A cysteine in a loop, flanked by a serine and an aspartate, marks this site on acetone carboxylase from Planosporangium, of which the sequence here may be a single domain. Beside the loop runs a short helix bearing two adjacent leucines. The binder was a 122-residue nanobody. None of these binders was made or assayed, so the structures and the effects on binding are all computed.

Target sequence: MLIKTTSCDVGVRIDLSCDSCDLLFLPRPSTPQVLSAVWKAAAARGWKATEPGPRGRHYCPACADLLAGGRVAEVVEPEAYPRKSA

Starting nanobody: QVQLQESGGGLVQAGGSLRLSCAASGTIRRILAWGWYRQAPGKERELVAGIFYNGREIYADSVKGRFTISRDNAKNTVYLQMNSLKPEDTAVYYCAVTELLSRRSFGYSWYWGQGTQVTVSS

Predicted structure:
């Protein structure tokens, strides 16, 4: 789950969690708080998504690995970069 | 640090049922997912069913509607109920888990059981 939240106090917050185990992705403080930057950092650490952008499902490396280990209907996409045009 | 013990395999006639169990023991931190895999002679190991930390279940297309994965978190045990068994289900069935090692790097490890034989006669 990749969610953008806008707050008057803090501004923009980007949250990423695993849709299978609820594990939170914790970006480095230097990571810009934009969807593409947070996802790029997560993908570099092995997070996977079913489609680009916030609409798809997102998986931590362990859950993605299990999903890829069989021929299941909900196949984890190897390409995990968000795209503005699909 | 995690040991897995499968049980419940055996010989059954086609159309029959079996229930596999897998108990985890040892030092257990955080299990992210449980999986049942199977391997028939001369074939690659395949995922049969999985259950994730948040309770989401997945199944191979070949077993959907016949097999049900479940877990008992208090016992650190996962089950595979296998109904309407076919000769094609004959394999060694393996329990596996993924355990989180690091929240910072998202490192994880697989642990595997030794397997239990399931044989379905026609």

Numbering is sequential along each chain, with no antibody scheme. At the start, the nanobody's CDR1 and CDR2 met the target loop around Ser20 and Cys21, while CDR2, CDR3 and the framework shared the helix carrying Asp65, Leu66 and Leu67. Every mutation was in the binder, and each variant was compared with the template, the best design up to that point.

F106Q replaced a CDR3 phenylalanine that lay against target Leu23, Phe25, Arg45, Trp47 and Pro61. Given this mutation, the model expected improved binding, and the variant became the template. Gln106 rested on target Leu23 and Leu26 and hydrogen-bonded to the Leu24 backbone. Satisfying an exposed main-chain group may have been worth more than the ring's broader contact.

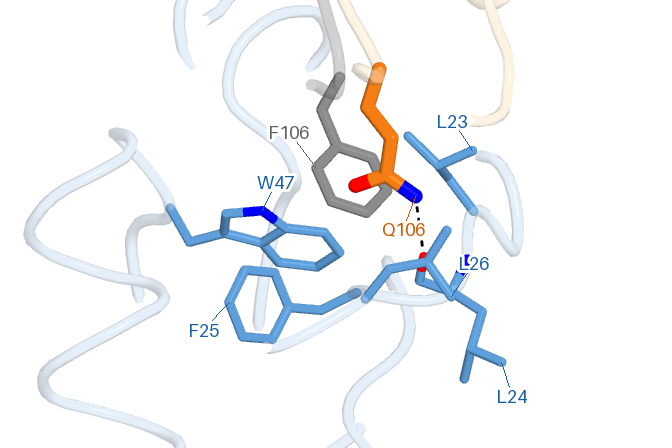
F106Q beside target Leu23, Leu24, Phe25 and Leu26, with the old side chain gray, the new one orange and target residues blue. Only one of the repeated predictions is pictured each time, with dashes for its possible hydrogen bonds; the text goes by what most predictions agree on, which may be fewer bonds.

T98A shortened a CDR3 threonine that touched target Ala62. This variant was predicted to bind more tightly and was carried forward. Ala98 only grazed Ala62, the binder shifted, and the contacts of Gln106 with target Leu23 and Tyr108 with target Asp65 loosened. Those losses do not explain the gain, though a smaller residue may have let the binder settle better.

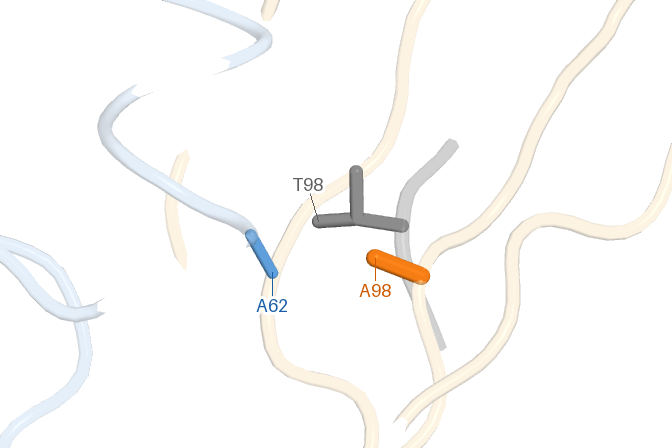
T98A with target Ala62.

R56T removed a CDR2 arginine that formed a salt bridge with target Glu74. Set against the template, its computed binding was indistinguishable, and Arg56 stayed. The threonine just brushed target Val76 and Glu77, so the salt bridge apparently contributed little on balance.

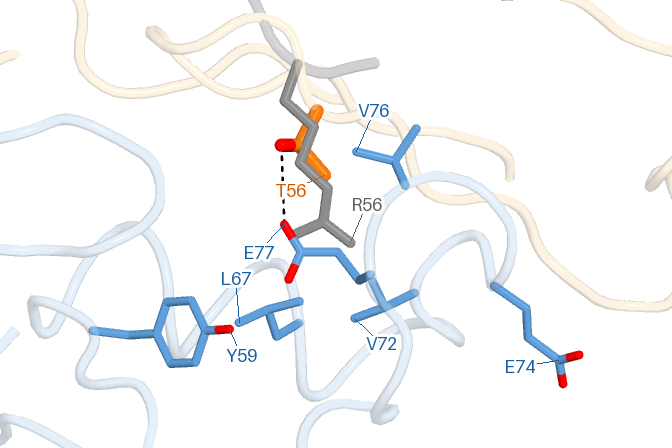
R56T with target Glu74, Val76 and Glu77.

I58Y put an aromatic ring in place of a CDR2 isoleucine seated on target Leu66 and Leu67. The prediction was a loss of affinity. Tyr58 found no stable contact, and as the binder moved, framework Leu47 left target Gly69. Arg56 gained a bond to the target's Asp19 backbone and Gln106 regained Leu23, but in this setting these seemingly could not replace the hydrophobic contact.

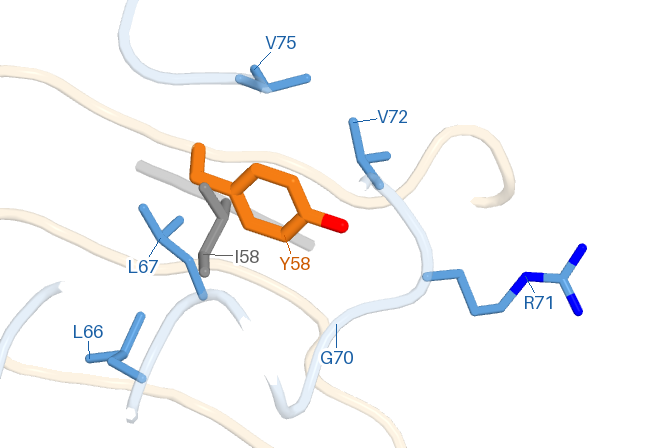
I58Y with target Leu66, Leu67 and Val72.

N54D changed a CDR2 asparagine that sat on target Ser20 and hydrogen-bonded to the backbones of Asp19 and Ser20. Predicted binding deteriorated sharply. Asp54 kept the Ser20 contacts but lost the bond to Asp19. A carboxylate cannot donate a hydrogen bond as an amide does, and its charge was probably unwelcome near the target's Asp19 and Asp22.

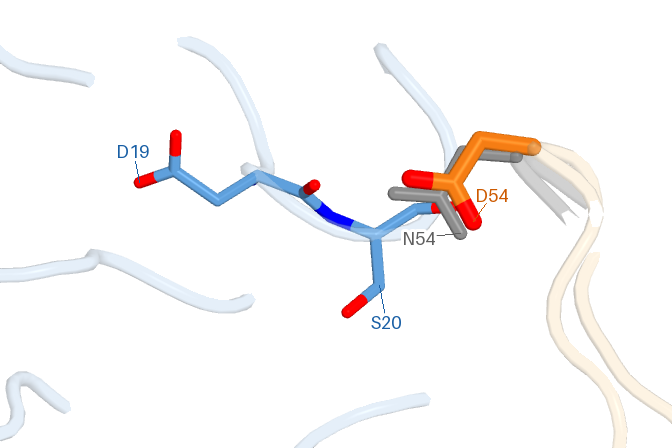
N54D with target Asp19 and Ser20.

L32M+A33L+F52W altered two CDR1 residues and one in CDR2. Leu32 had touched target Cys21 and Ala62, Ala33 had grazed Leu66, and Phe52 had covered Ser20, Cys63, Leu66 and Leu67. This binder was expected to bind far less avidly than the template. It could not be placed reliably on the target. Crowding between loop and helix is plausible, but no single mutation can be blamed.

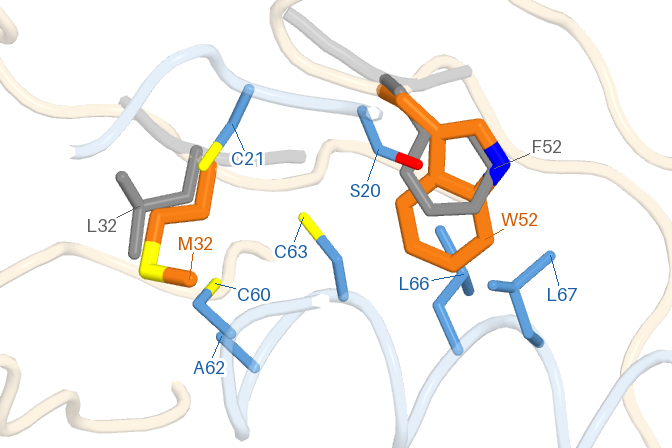
L32M and F52W laid onto the earlier design's pose, near target Ser20, Cys21, Ala62, Cys63, Leu66 and Leu67.

W34S removed a CDR1 tryptophan that scarcely reached target Leu66. The model expected unaltered binding, and the template stood. The binder moved, but the serine was just as marginal to the interface, suggesting that the target made little use of the ring.

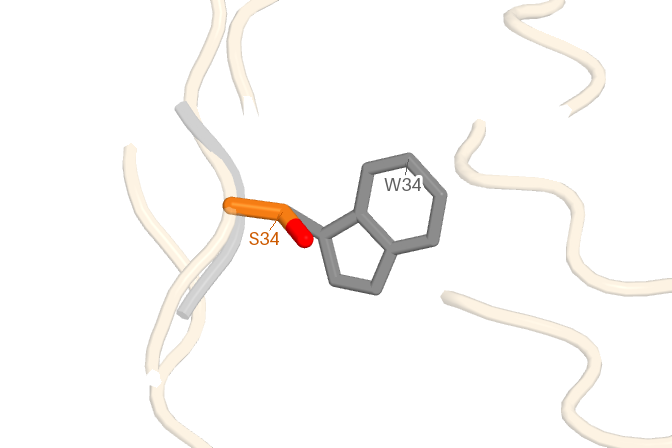
W34S, with no target residue close enough to be drawn.

S105Y enlarged a CDR3 serine in glancing contact with target Arg45. The variant was predicted to bind about as tightly as the template and was not kept. Tyr105 likewise only skimmed Arg45, although neighboring Gln106 picked up target Phe25. The added ring presumably had too little surface within reach.

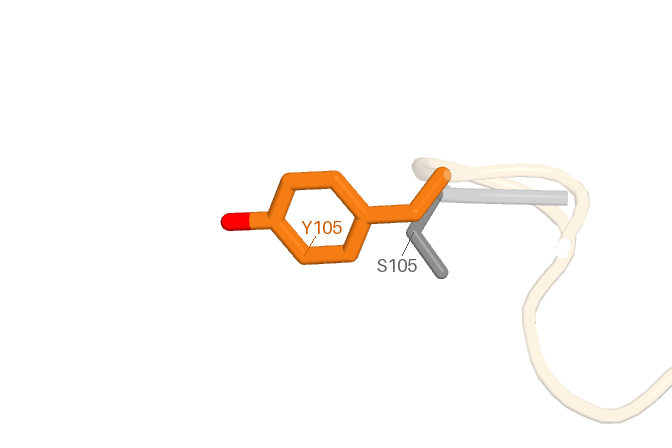
S105Y, with no target residue near enough to be shown.

R56N+W110K replaced the arginine paired with target Glu74 and a CDR3 tryptophan lying on target Leu66. Its computed binding was inferior to the template's. Asn56 bonded to the target's Asp19 backbone, Lys110 formed a salt bridge with target Asp65, and binder Asp61 formed another with target Arg71. However, both Ile58 and position 110 lost Leu66. Uncovering that leucine may have outweighed the polar gains, though the two mutations cannot be separated here.

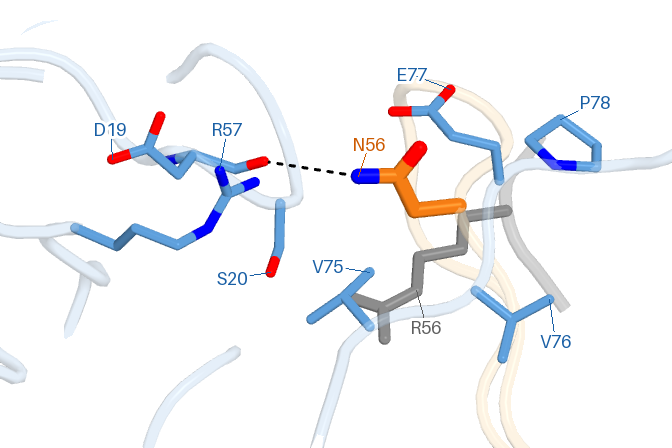
R56N with target Asp19, Ser20 and Arg57.

F52L+Y53A+I58V trimmed three CDR2 side chains: Phe52 between the target's loop and helix, Tyr53 on Cys21, and Ile58 on Leu66 and Leu67. The predicted loss of affinity was large. Leu52 reached only target Ser20 and Cys63, Ala53 made no lasting contact, and Val58 kept only Leu67. The binder shifted, and Asn54 lost its bond to target Asp19. Together the mutations probably stripped away too much hydrophobic cover.

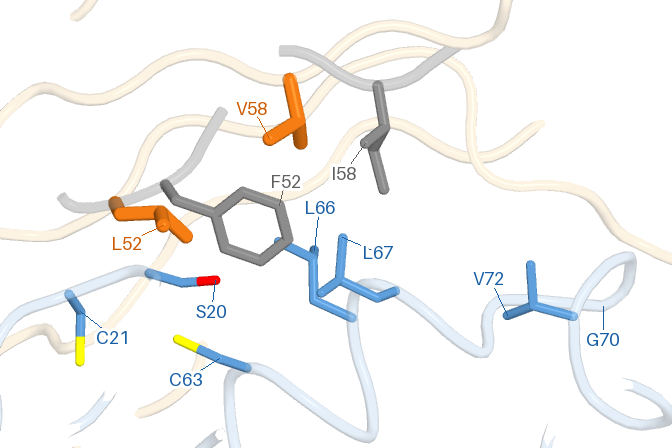
F52L and I58V with target Ser20, Cys63, Leu66 and Leu67.

R30K exchanged a CDR1 arginine that hydrogen-bonded to the backbone of target Cys21. Binding weakened in the prediction. Lys30 merely brushed target Cys21 and Leu23. Since the charge was preserved, the reach and hydrogen-bonding geometry of the guanidinium group were probably what counted.

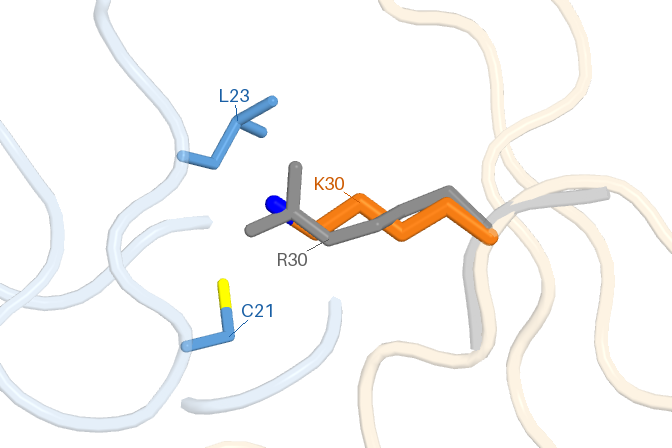
R30K with target Cys21 and Leu23.

Q106F restored the original phenylalanine where the template's glutamine rested on target Leu26 and bonded to the backbones of Leu24 and Leu26. This binder was expected to bind less avidly. The ring settled on target Leu23, Cys60 and Pro61 as the binder shifted, and both hydrogen bonds disappeared. With the exchange tried in both directions, the inference that this loop prefers a hydrogen-bonding partner was firmer.

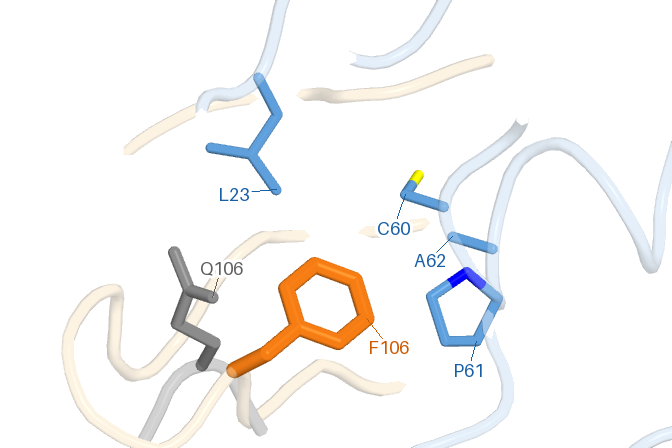
Q106F with target Leu23, Cys60 and Pro61.

I58D introduced a charge where the isoleucine met target Leu66 and Leu67. The model expected diminished binding. Asp58 touched only Leu67, the binder moved, and Leu47 lost target Gly70, while Ser105 gained a backbone bond to target Arg45. A carboxylate is probably a poor partner for this nonpolar patch.

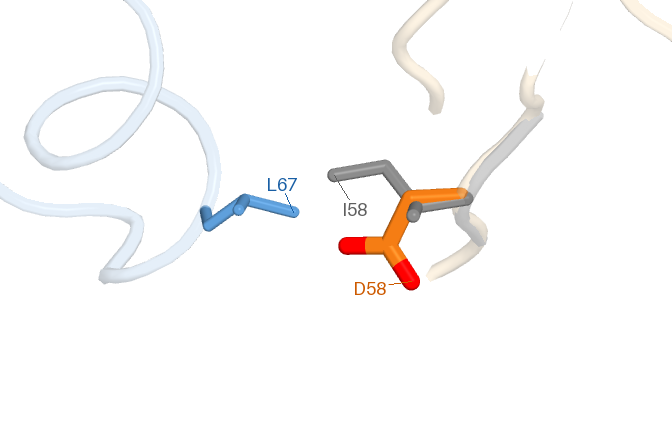
I58D with target Leu67.

L32K placed a lysine where the CDR1 leucine nestled against target Cys21 and Ala62. The variant was predicted to bind far less tightly, and no dependable binding mode emerged. Forcing a charge into this snug, nonpolar spot is the likely cause. Both variants that replaced Leu32 ended this way, although only this one isolated the position.

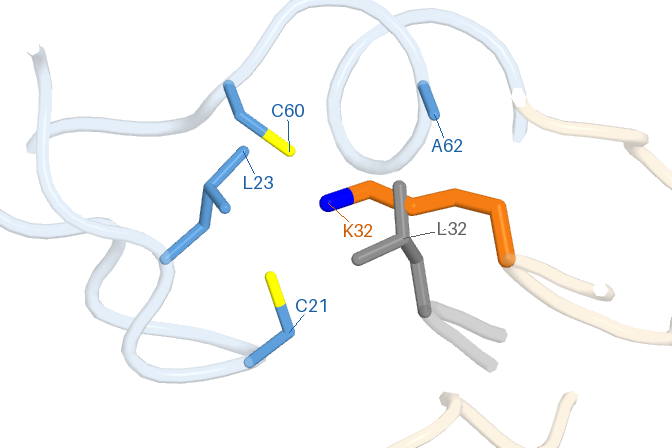
L32K with target Cys21, Leu23, Cys60 and Ala62.

A33G+R104I+W110K changed the CDR1 alanine that grazed target Leu66, a CDR3 arginine with no persistent contact, and the tryptophan on Leu66. Its computed binding was superior, and it became the template. Gly33 and Ile104 only brushed target Leu66 and Leu26, respectively, while Lys110 lay along Asp65 and Leu66 and formed a salt bridge with Asp65.

The binder also resettled. Framework Tyr37 bonded to the target's Leu66 backbone, Leu47 moved from Leu66 to Leu67 and made a main-chain bond with Gly69, and Ile58 lost Leu66. Unlike in R56N+W110K, the lysine supplied both charge pairing and nonpolar contact, which may have helped, but the gain belongs to the three mutations together.

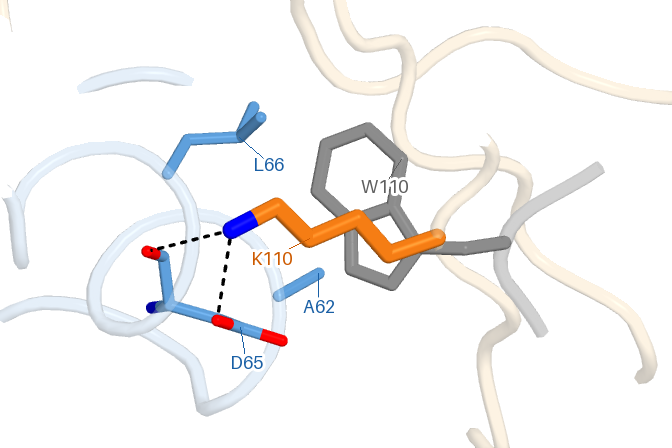
W110K with target Ala62, Asp65 and Leu66.

R56T+I58Y combined two earlier mutations on this template. Here Arg56 hydrogen-bonded to target Ser20 and Tyr59 and pressed against the like-charged Arg57, while Ile58 touched Leu67. The prediction was a gain in affinity, and both were kept. Thr56 rested on target Ser20 and Tyr58 on Leu67. Singly, on the earlier template, the first had been neutral and the second unfavorable. The altered pose may have made the arginine a liability and given the tyrosine a seat, though neither was tried alone in this background.

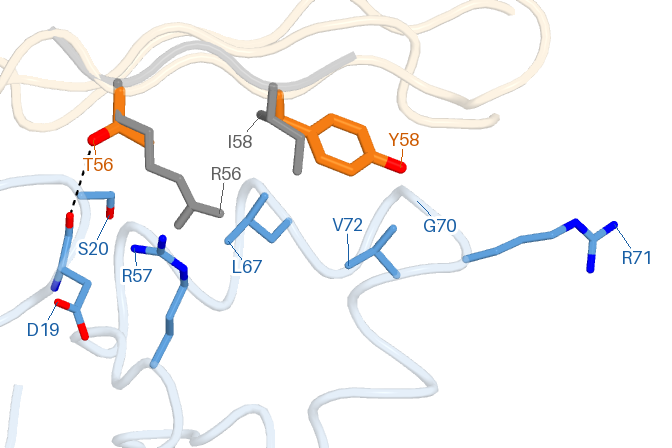
R56T and I58Y with target Ser20, Arg57 and Leu67.

That variant was the best overall, carrying A33G+R56T+I58Y+T98A+R104I+Q106F's reverse (F106Q)+W110K. Its modelled interface was confident, and it was predicted to bind far better than the starting nanobody.

Final nanobody: QVQLQESGGGLVQAGGSLRLSCAASGTIRRILGWGWYRQAPGKERELVAGIFYNGTEYYADSVKGRFTISRDNAKNTVYLQMNSLKPEDTAVYYCAVAELLSRISQGYSKYWGQGTQVTVSS

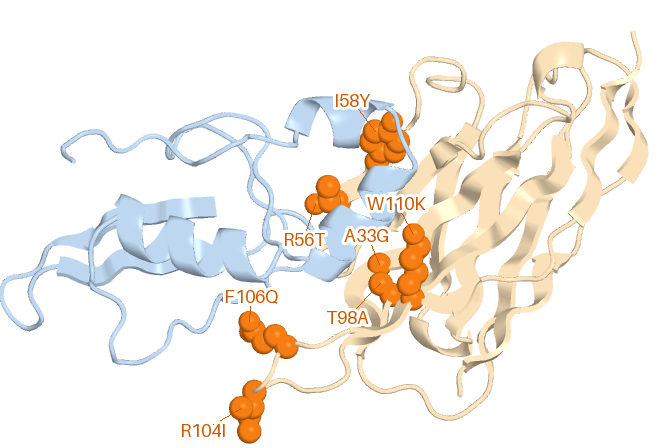
The final complex, with the target pale blue, the binder pale orange and side chains that differ from the start as orange spheres.

For this target, the predictions favor hydrophobic cover across loop and helix: binder Leu32 on Cys21 and Ala62, Tyr53 on Cys21, and Phe52 spanning Ser20, Cys63, Leu66 and Leu67. Target Leu67 was also covered by binder Leu47 and by position 58, where the choice of isoleucine or tyrosine depended on context. At the target's exposed backbone they favor neutral amides, with binder Asn54 at Asp19 and Ser20 and Gln106 at Leu24. Around target Asp65 and Leu66, the best design combined a small Ala98, hydrogen bonds from Tyr37 and Tyr108, and a Lys110 that paired with the acid while covering the leucine.

The predictions argue against a positive charge at binder position 32, acids at 54 or 58, lysine for Arg30, enlarging 32, 33 and 52 together, and trimming 52, 53 and 58 together. An arginine at 56 may also be unhelpful when it faces target Arg57. Binder positions 34 and 105 were indifferent to the mutations tried.